The target is the flagellar export chaperone FliS from Desulfuribacillus alkaliarsenatis.

Target sequence: MTATPEELTLLLYGGAVKFMKQTIACMKANNITEANTANQRAQAIFEELMCSLDQEGQPEMSQQLYNLYEYINYSLVDANIKKDPQIIEQMIEFTNELRSTWQEAIKLVRTKK

Starting nanobody, numbered sequentially along the chain: QVQLVESGGGLVQAGGSLRLSCAASGSTSSITVTGWYRQAPGKERELVAAIADFGNITYYADSVKGRFTISRDNAKNTVYLQMNSLKPEDTAVYYCAAVLKGEDDLYWGQGTQVTVSS

Folding the sequences together gives this model.
């Protein structure tokens, strides 16, 4: 048994939020090395999401999602440079909006009649 | 509660264009995703295109890619379906539907007829 592509995407969003929360916790504890590691793990999740986009099947959606993921990764890098957990809080909120949108969009796909 | 009203359907010759509108009223700030469906006689209703409020992320069914464009005007609480290069097989009743945050069921419009003649 394997997760569907939609389920895998939701799991990846959850993992990214987890690593972003870890980054904040490490920053507040002045644990710079562990904050950098957690931040890089969050970025790697968005890189994986970008690499998995179906540009041939859904070119418009793929570009739109790519732009959103790129914005998040840019912001995570910026937060690390500035040592600013507030930027990461904003990215958690942004990612949760993506997660919620994906969950709601699945309802459309499942409604065939 | 949300109410959806479709407009813009009609009769058009193959190769022509139509623009459908889905105007939303009520608790419109709760709408997360809006979709256009169509149902041809004797067939099941199928999702044609969708647009998410967050990020204006768009989806298109294979049968309409490159020909149909979904868009949203937030100021008017209206979602549009621009249908170009219409074919007789696009003939159907077109429905808009909205997903509201936290609700399991969709809200549906009453539908608008699109007829494409040869």
């Amino acid at each position: 048994m394997t997760a569907t592509p939609e389920e895998l995407t939701l799991l990846l969003y959850g993992g990214a939020v987890k690593f972003m929360k870890q980054t904040i916790a490490c920053m507040k504890a002045n644990n710079i090395t562990e904050a950098n590691t957690a931040n890089q793990r969050a970025q790697a999740i968005f890189e994986e999401l970008m690499c998995s986009l179906d540009q041939e099947g859904q070119p418009e959606m793929s570009q739109q999602l790519y732009n959103l993921y790129e914005y998040i990764n840019y912001s995570l890098v910026d937060a690390n440079i500035k040592k600013d957990p507030q930027i990461i809080e904003q990215m958690i909120e942004f990612t949760n909006e993506l997660r919620s949108t994906w969950q709601e969009a699945i309802k459309l796909v499942r409604t065939k009649k | 509660q949300v109410q959806l009203v479709e407009s813009g359907g009609g009769l058009v010759q193959a190769g022509g264009s139509l623009r459908l509108s889905c105007a939303a009223s009520g608790s419109t700030s709760s709408i997360t995703v809006t979709g256009w469906y169509r149902q041809a006689p004797g067939k099941e209703r199928e999702l044609v295109a969708a647009i998410a409020d967050f990020g204006n992320i768009t989806y298109y069914a294979d049968s309409v890619k490159g020909r149909f464009t979904i868009s949203r005007d937030n100021a008017k609480n209206t979602v549009y379906l621009q249908m170009n290069s219409l074919k007789p097989e696009d003939t159907a009743v077109y429905y808009c539907a909205a997903v509201l945050k936290g609700e399991d069921d969709l809200y549906w419009g009453q539908g608008t007829q699109v007829t494409v003649s040869s």

All structures and effects on binding described here come from computation, not experiment.

## Variant 1: positions 100 and 101

Leu100Val and Lys101Arg alter two CDR3 residues that only graze the target, around its Glu104. Predicted binding is essentially unchanged, so the starting design remains the current lead. Arg101 forms a salt bridge with target Glu97 and a hydrogen bond to target Ser100, but binder Gly102 loses its backbone hydrogen bond to target Glu104. These changes may cancel.

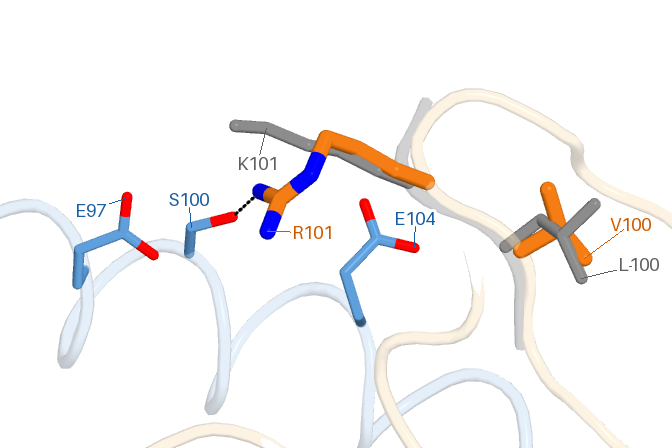
Lys101Arg and Leu100Val near target Glu97, Ser100 and Glu104, with old side chains gray, new ones orange and target residues blue. Each close-up shows one of several predicted models, with close polar atoms joined by dashes; the discussion ignores those that don't recur across predictions.

## Variant 2: positions 55 and 104

Gly55Lys adds a side chain in CDR2, where glycine skims target Leu68, and Asp104Glu lengthens a CDR3 residue just touching target Lys107. The pair is predicted to bind better and becomes the current lead. Lys55 lies against target Leu68 and Phe94, while binder Glu104 stays peripheral. Lysine's hydrocarbon stem may help by covering that hydrophobic patch, though neither swap is tested alone. Nearby, binder Thr58 gains a hydrogen bond to target Glu60, while binder Ile57 and Tyr60 lose contact with target Leu65 and Glu60, respectively.

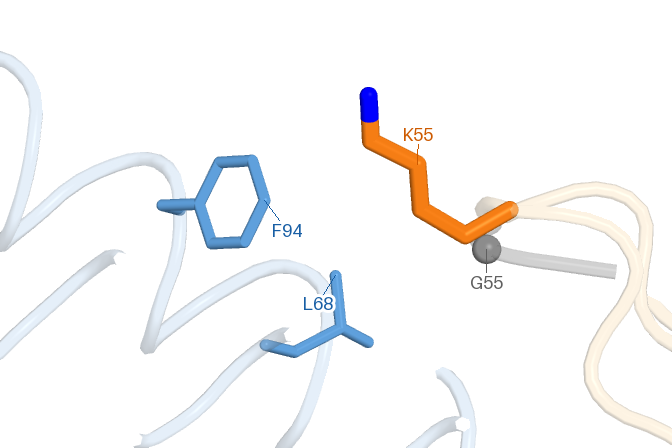
Gly55Lys with target Leu68 and Phe94.

## Variant 3: position 58

Thr58Val replaces a CDR2 hydroxyl that hydrogen-bonds to target Glu60 and Gln64 with a methyl group. The result is a predicted gain, and the swap is kept. Val58 rests against Glu60 and retains the backbone hydrogen bond to Gln64. The hydroxyl's bonds may have done little to repay the cost of shedding water.

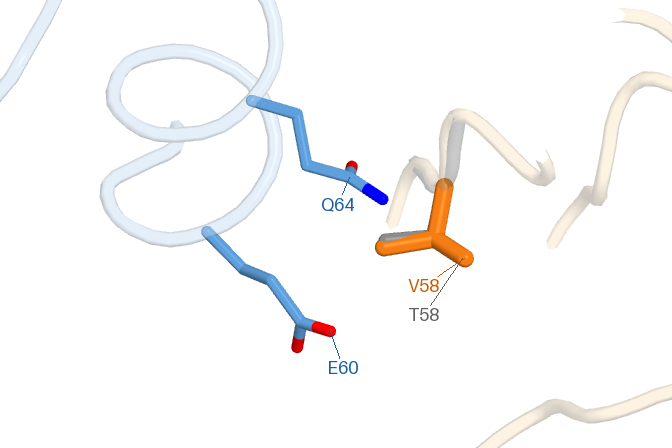
Thr58Val with target Glu60 and Gln64.

## Variant 4: positions 33, 35, 50 and 59

Val33Pro and Gly35Ala in CDR1 join Ala50Lys and Tyr59His in CDR2. Val33 contacts target Glu104, Ala105 and Leu108; Gly35 and Ala50 brush that leucine, and Tyr59 meets target Gln58. A large predicted loss follows, and the current lead stands. No reliable binding arrangement emerges, so contacts cannot identify the cause. Proline could distort the backbone, or lysine could crowd Leu108.

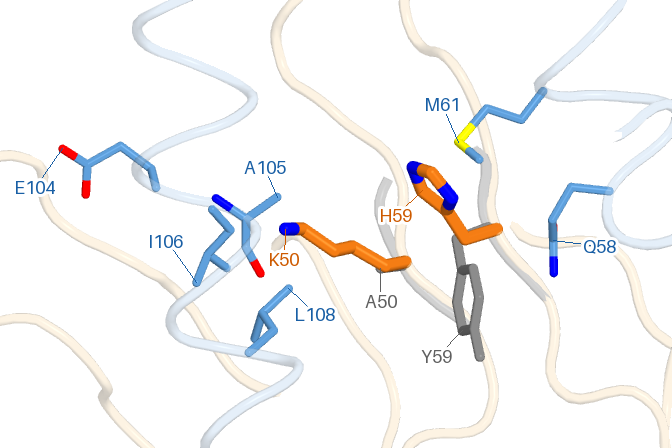
Tyr59His and Ala50Lys, laid onto the earlier design's pose, with target Gln58, Met61, Ala105 and Leu108.

## Variant 5: positions 57 and 102

Ile57Arg changes a CDR2 residue seated on target Met61 and Leu68, while Gly102Glu changes one at the fringe of target Glu104 and Lys107. This variant is predicted to bind far worse and is dropped. The nanobody docks differently, with Arg57 forming a salt bridge to target Glu47. A charge probably suits the original hydrophobic patch poorly, although Glu102 may contribute.

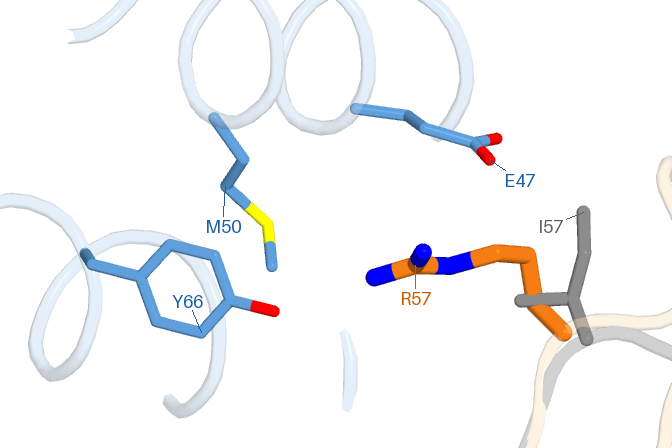
Ile57Arg with target Glu47, Met50 and Tyr66, the old binder laid onto the new pose.

## Variant 6: positions 54 and 57

Phe54Leu and Ile57Leu both preserve hydrophobic character in CDR2. Phe54 sits on target Phe94, Glu97 and Leu98, and Ile57 on target Met61 and Leu68. The predicted loss is large, and neither swap is kept. Leu54 trades Phe94 for target Thr101, and Leu57 shifts to target Gln64 and Leu65. Shape seems to matter here as well as hydrophobicity.

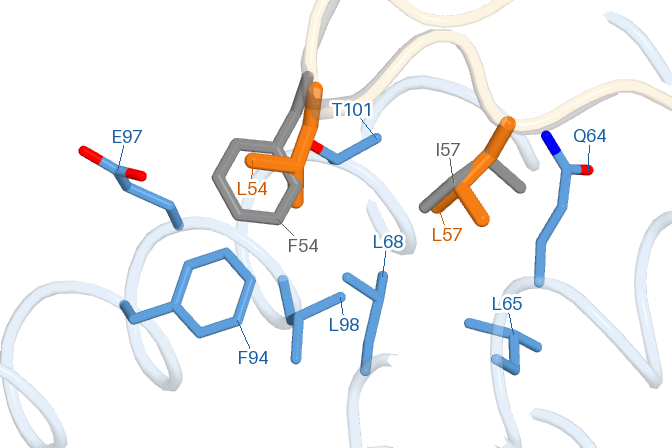
Phe54Leu and Ile57Leu with target Gln64, Leu65, Leu68, Phe94, Leu98 and Thr101.

## Variant 7: positions 32 and 57

Thr32His enlarges a CDR1 residue touching target Glu104, and Ile57Arg alters the contact with target Met61 and Leu68. The combination is predicted to bind much worse and is set aside. Its placement on the target is uncertain. Arg57 is shared with variant 5, which casts suspicion on it without clearing His32.

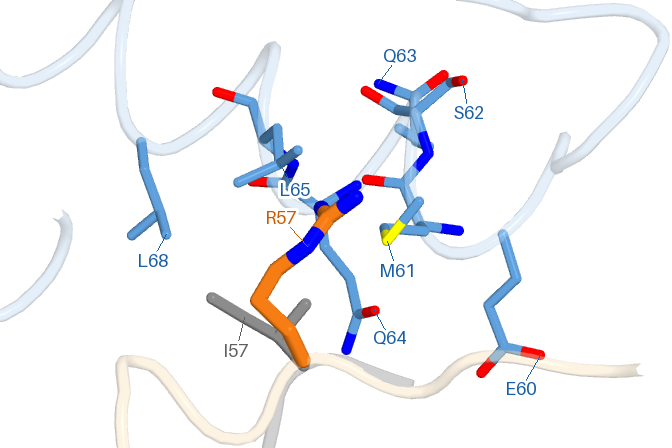
Ile57Arg, laid onto the earlier design's pose, with target Met61, Gln64, Leu65 and Leu68.

## Variant 8: position 101

Lys101Arg now appears alone, replacing a lysine that scarcely reaches target Glu104. Predicted binding holds level, and the current lead stays. Arg101 only skims target Ser100 and Glu104, without the salt bridge of variant 1, suggesting that pairing is not dependable.

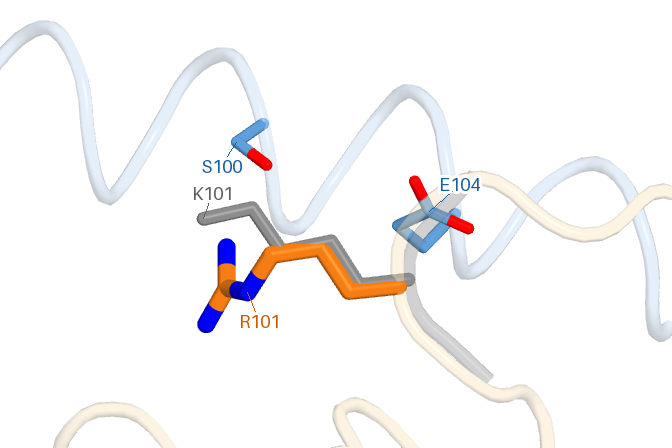
Lys101Arg with target Ser100 and Glu104.

## Variant 9: position 99

Val99Tyr puts an aromatic ring in CDR3 where valine contacts target Glu104 and Leu108. It brings a large predicted loss and is discarded. Tyr99 also reaches target Lys107, and new contacts appear elsewhere, including a salt bridge from binder Glu104 to that lysine. However, binder Thr32 loses target Glu104, Val33 loses target Ala105, and binder Glu103 loses its backbone hydrogen bond to Lys107. The bulky ring probably pushes its neighbors off the helix.

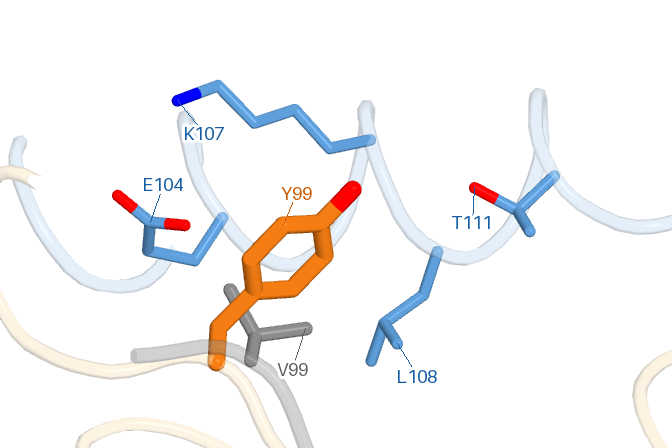
Val99Tyr with target Glu104, Lys107, Leu108 and Thr111.

## Variant 10: positions 52 and 102

Ala52Gln and Gly102Leu enlarge two small residues, the first just reaching target Thr101 and the second target Glu104 and Lys107. The variant is predicted to bind far worse, leaving the current lead in place. Gln52 presses against Thr101, Leu102 makes little contact, and framework Arg45 loses target Lys113. These modest changes do not explain the size of the effect.

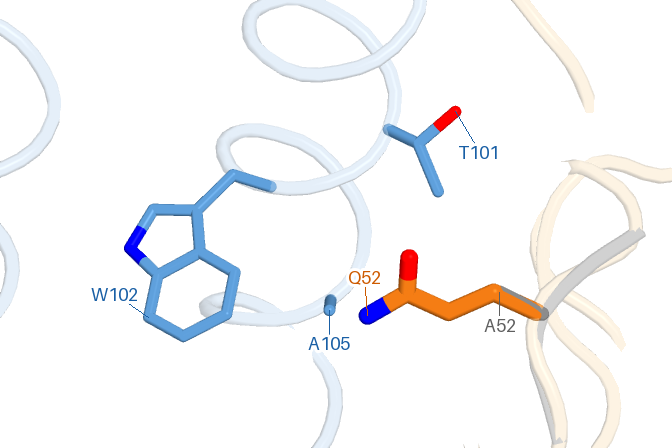
Ala52Gln with target Thr101, Trp102 and Ala105.

## Variant 11: positions 32 and 99 to 101

Thr32Ala, Val99Thr, Leu100Val and Lys101Arg all lie near target Glu104. Thr32 and Val99 rest on it, Val99 also meets target Leu108, and the other two make only glancing contact. Together they give a predicted gain and form the new current lead.

Ala32 keeps its contact. Thr99 hydrogen-bonds to target Glu104 and lies against Lys107 and Leu108. Further hydrogen bonds join the Val100 backbone to target Lys107, Arg101 to target Ser100, and framework Arg45 to the backbone of target Lys112. Since the swaps at 100 and 101 were neutral earlier, Thr99 is a plausible contributor, offering a hydroxyl within valine's dimensions, but its effect is not isolated.

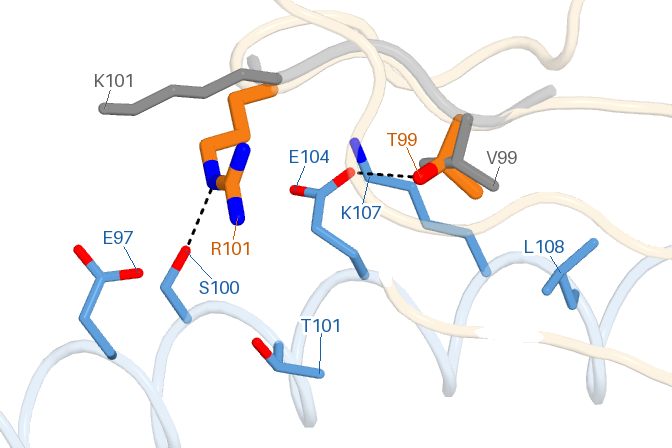
Val99Thr and Lys101Arg with target Glu97, Ser100, Glu104, Lys107 and Leu108.

## Variant 12: positions 33 and 58

Val33Trp enlarges the residue on target Glu104, Ala105 and Leu108, while Val58Gln makes the one on target Glu60 polar. The pair is predicted to bind worse and is not kept. Trp33 retains its partners and adds a hydrogen bond to the backbone of target Thr101, but Gln58 no longer rests on Glu60. Either that loss or crowding by tryptophan could be responsible.

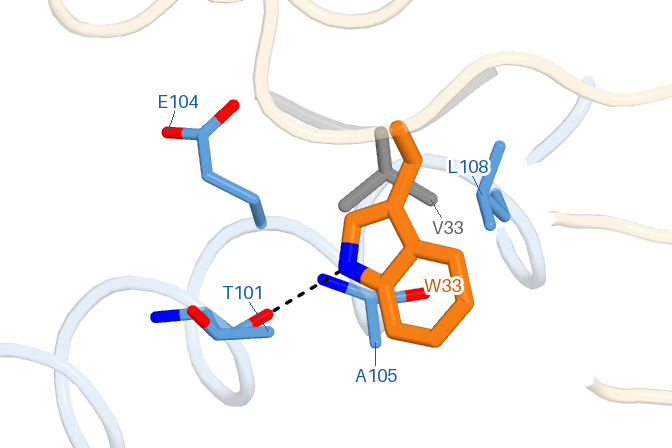
Val33Trp with target Thr101, Glu104, Ala105 and Leu108.

## Variant 13: positions 99 and 103

Thr99Lys replaces the hydrogen-bond partner of target Glu104, and Glu103Tyr changes a residue whose backbone bonds to target Lys107. A predicted loss results, so the current lead holds. Lys99 forms a salt bridge with Glu104 but sits close to the positively charged Lys107. That lysine loses its backbone bonds from binder positions 100 and 103, and Tyr103 finds no lasting contact. Repulsion and a displaced loop may outweigh the salt bridge.

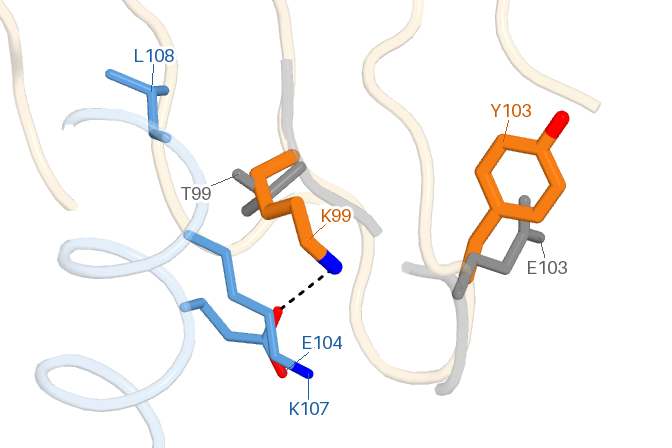
Thr99Lys and Glu103Tyr with target Glu104, Lys107 and Leu108.

## Variant 14: position 106

Leu106Ala trims a CDR3 side chain lying against target Lys107 and Thr111. Predicted binding hardly moves, and the current lead keeps leucine. Ala106 retains only Thr111, while binder Val33 loses target Leu108 and Arg45 loses its bond to target Lys112. Leucine's bulk appears dispensable here.

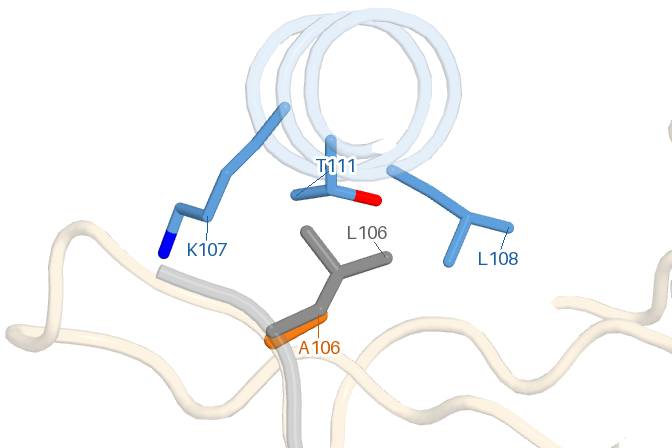
Leu106Ala with target Lys107, Leu108 and Thr111.

## Variant 15: positions 35, 59, 100 and 106

Gly35Arg, Tyr59Asp, Val100His and Leu106Ala span all three loops. Gly35 skims target Leu108, Tyr59 contacts target Gln58, and Val100 and Leu106 both engage target Lys107. This variant is predicted to bind much worse and is dropped. The nanobody reorients: Arg35 bonds to the Leu108 backbone, Asp59 moves to target Val109 and Arg110, and positions 100 and 106 disengage. Ala106 was tolerated alone, so the other swaps are likelier causes.

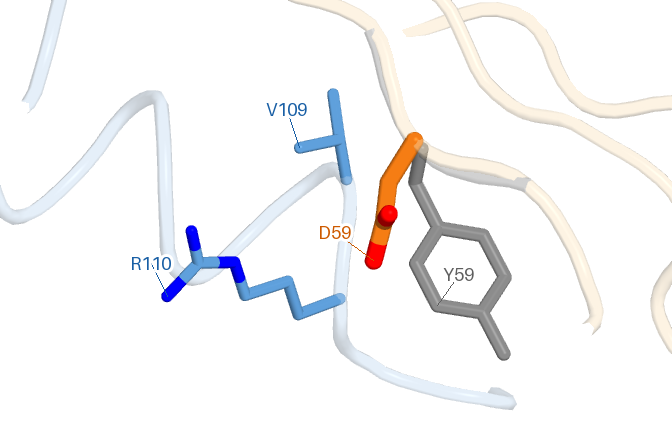
Tyr59Asp with target Val109 and Arg110, the old binder laid onto the new pose.

## Variant 16: position 103

Glu103Leu removes the charge from a residue whose backbone bonds to target Lys107. There is no appreciable predicted change, and the current lead remains. Leu103 makes the same bond, which probably explains the tolerance, since a backbone contact needs no particular side chain.

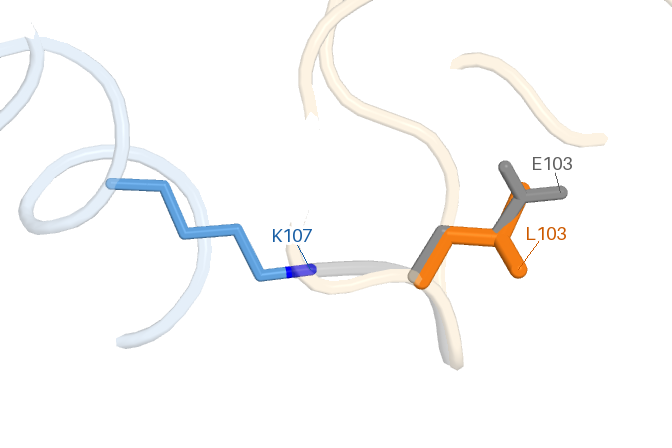
Glu103Leu with target Lys107.

## Variant 17: positions 54 and 103

Phe54Leu removes the ring on target Phe94, Glu97 and Leu98, and Glu103Ser shortens the residue bonded to target Lys107. The outcome is a predicted loss, and both are set aside. Ser103 keeps the backbone bond, while Leu54 keeps its partners and adds target Thr101. Given the tolerance at 103 and the result of variant 6, the missing aromatic surface is the likelier cause.

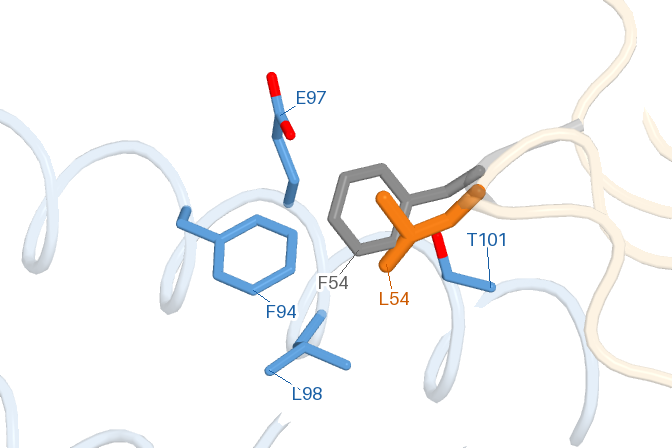
Phe54Leu with target Phe94, Glu97, Leu98 and Thr101.

## Variant 18: positions 57 and 100

Ile57Lys introduces a charge against target Met61 and Leu68, and Val100Thr alters a residue whose backbone bonds to target Lys107. The variant is predicted to bind far worse and is discarded. No dependable complex emerges. As with arginine, a charge at 57 may be ill suited to its hydrophobic surroundings, though Thr100 is not tested separately.

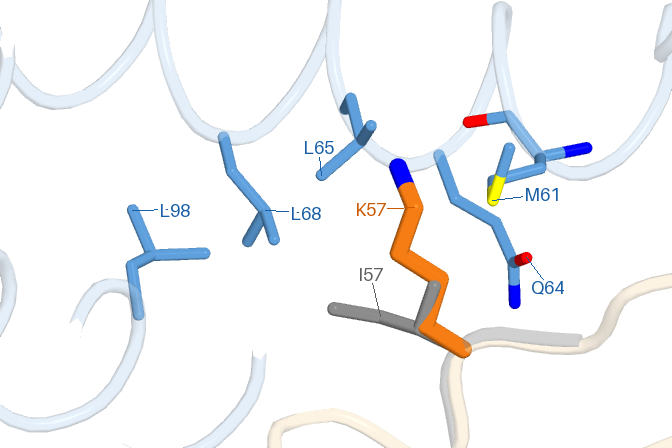
Ile57Lys, laid onto the earlier design's pose, with target Met61, Leu65, Leu68 and Leu98.

## What FliS asks of a binder

The best design is variant 11, predicted to bind far better than the start, with a confidently modelled interface. It carries Thr32Ala, Gly55Lys, Thr58Val, Val99Thr, Leu100Val, Lys101Arg and Asp104Glu.

Final sequence: QVQLVESGGGLVQAGGSLRLSCAASGSTSSIAVTGWYRQAPGKERELVAAIADFKNIVYYADSVKGRFTISRDNAKNTVYLQMNSLKPEDTAVYYCAATVRGEEDLYWGQGTQVTVSS

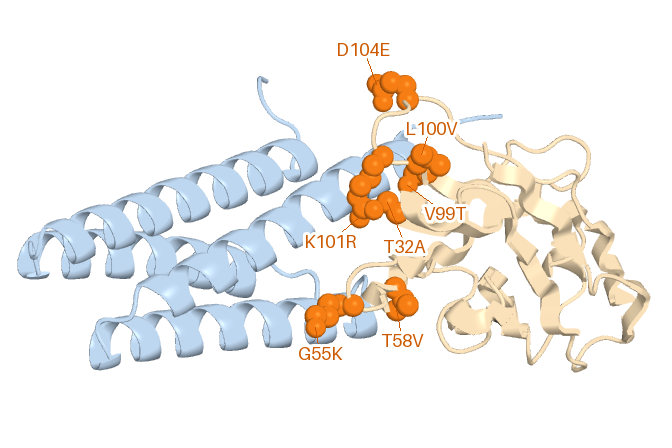
The final complex, with the target pale blue, the binder pale orange and side chains that differ from the start as orange spheres.

The predictions favor close-fitting hydrophobic cover of target Met61, Leu68, Phe94 and Leu98. In CDR2, that means aromatic Phe54, branched Ile57 and the long stem of Lys55, with valine preferred to threonine at 58. Every variant replacing Phe54 or Ile57 has a predicted loss, although each includes another swap.

Along the target helix bearing Glu104, Lys107 and Leu108, the predictions favor compact binder residues: Ala32, Val33 and Thr99. CDR3 holds Lys107 through backbone hydrogen bonds, and positions 101, 103 and 106 tolerate some variation. Framework Tyr37 and Tyr60 add hydrogen bonds at target Leu108 and Gln58.

The predictions argue against bulk at binder position 99 and positive charge at 57 and, less directly, against enlarging the small residues at 35, 50, 52 and 102. On this surface, an added salt bridge or contact seems worth little if it disturbs the existing fit.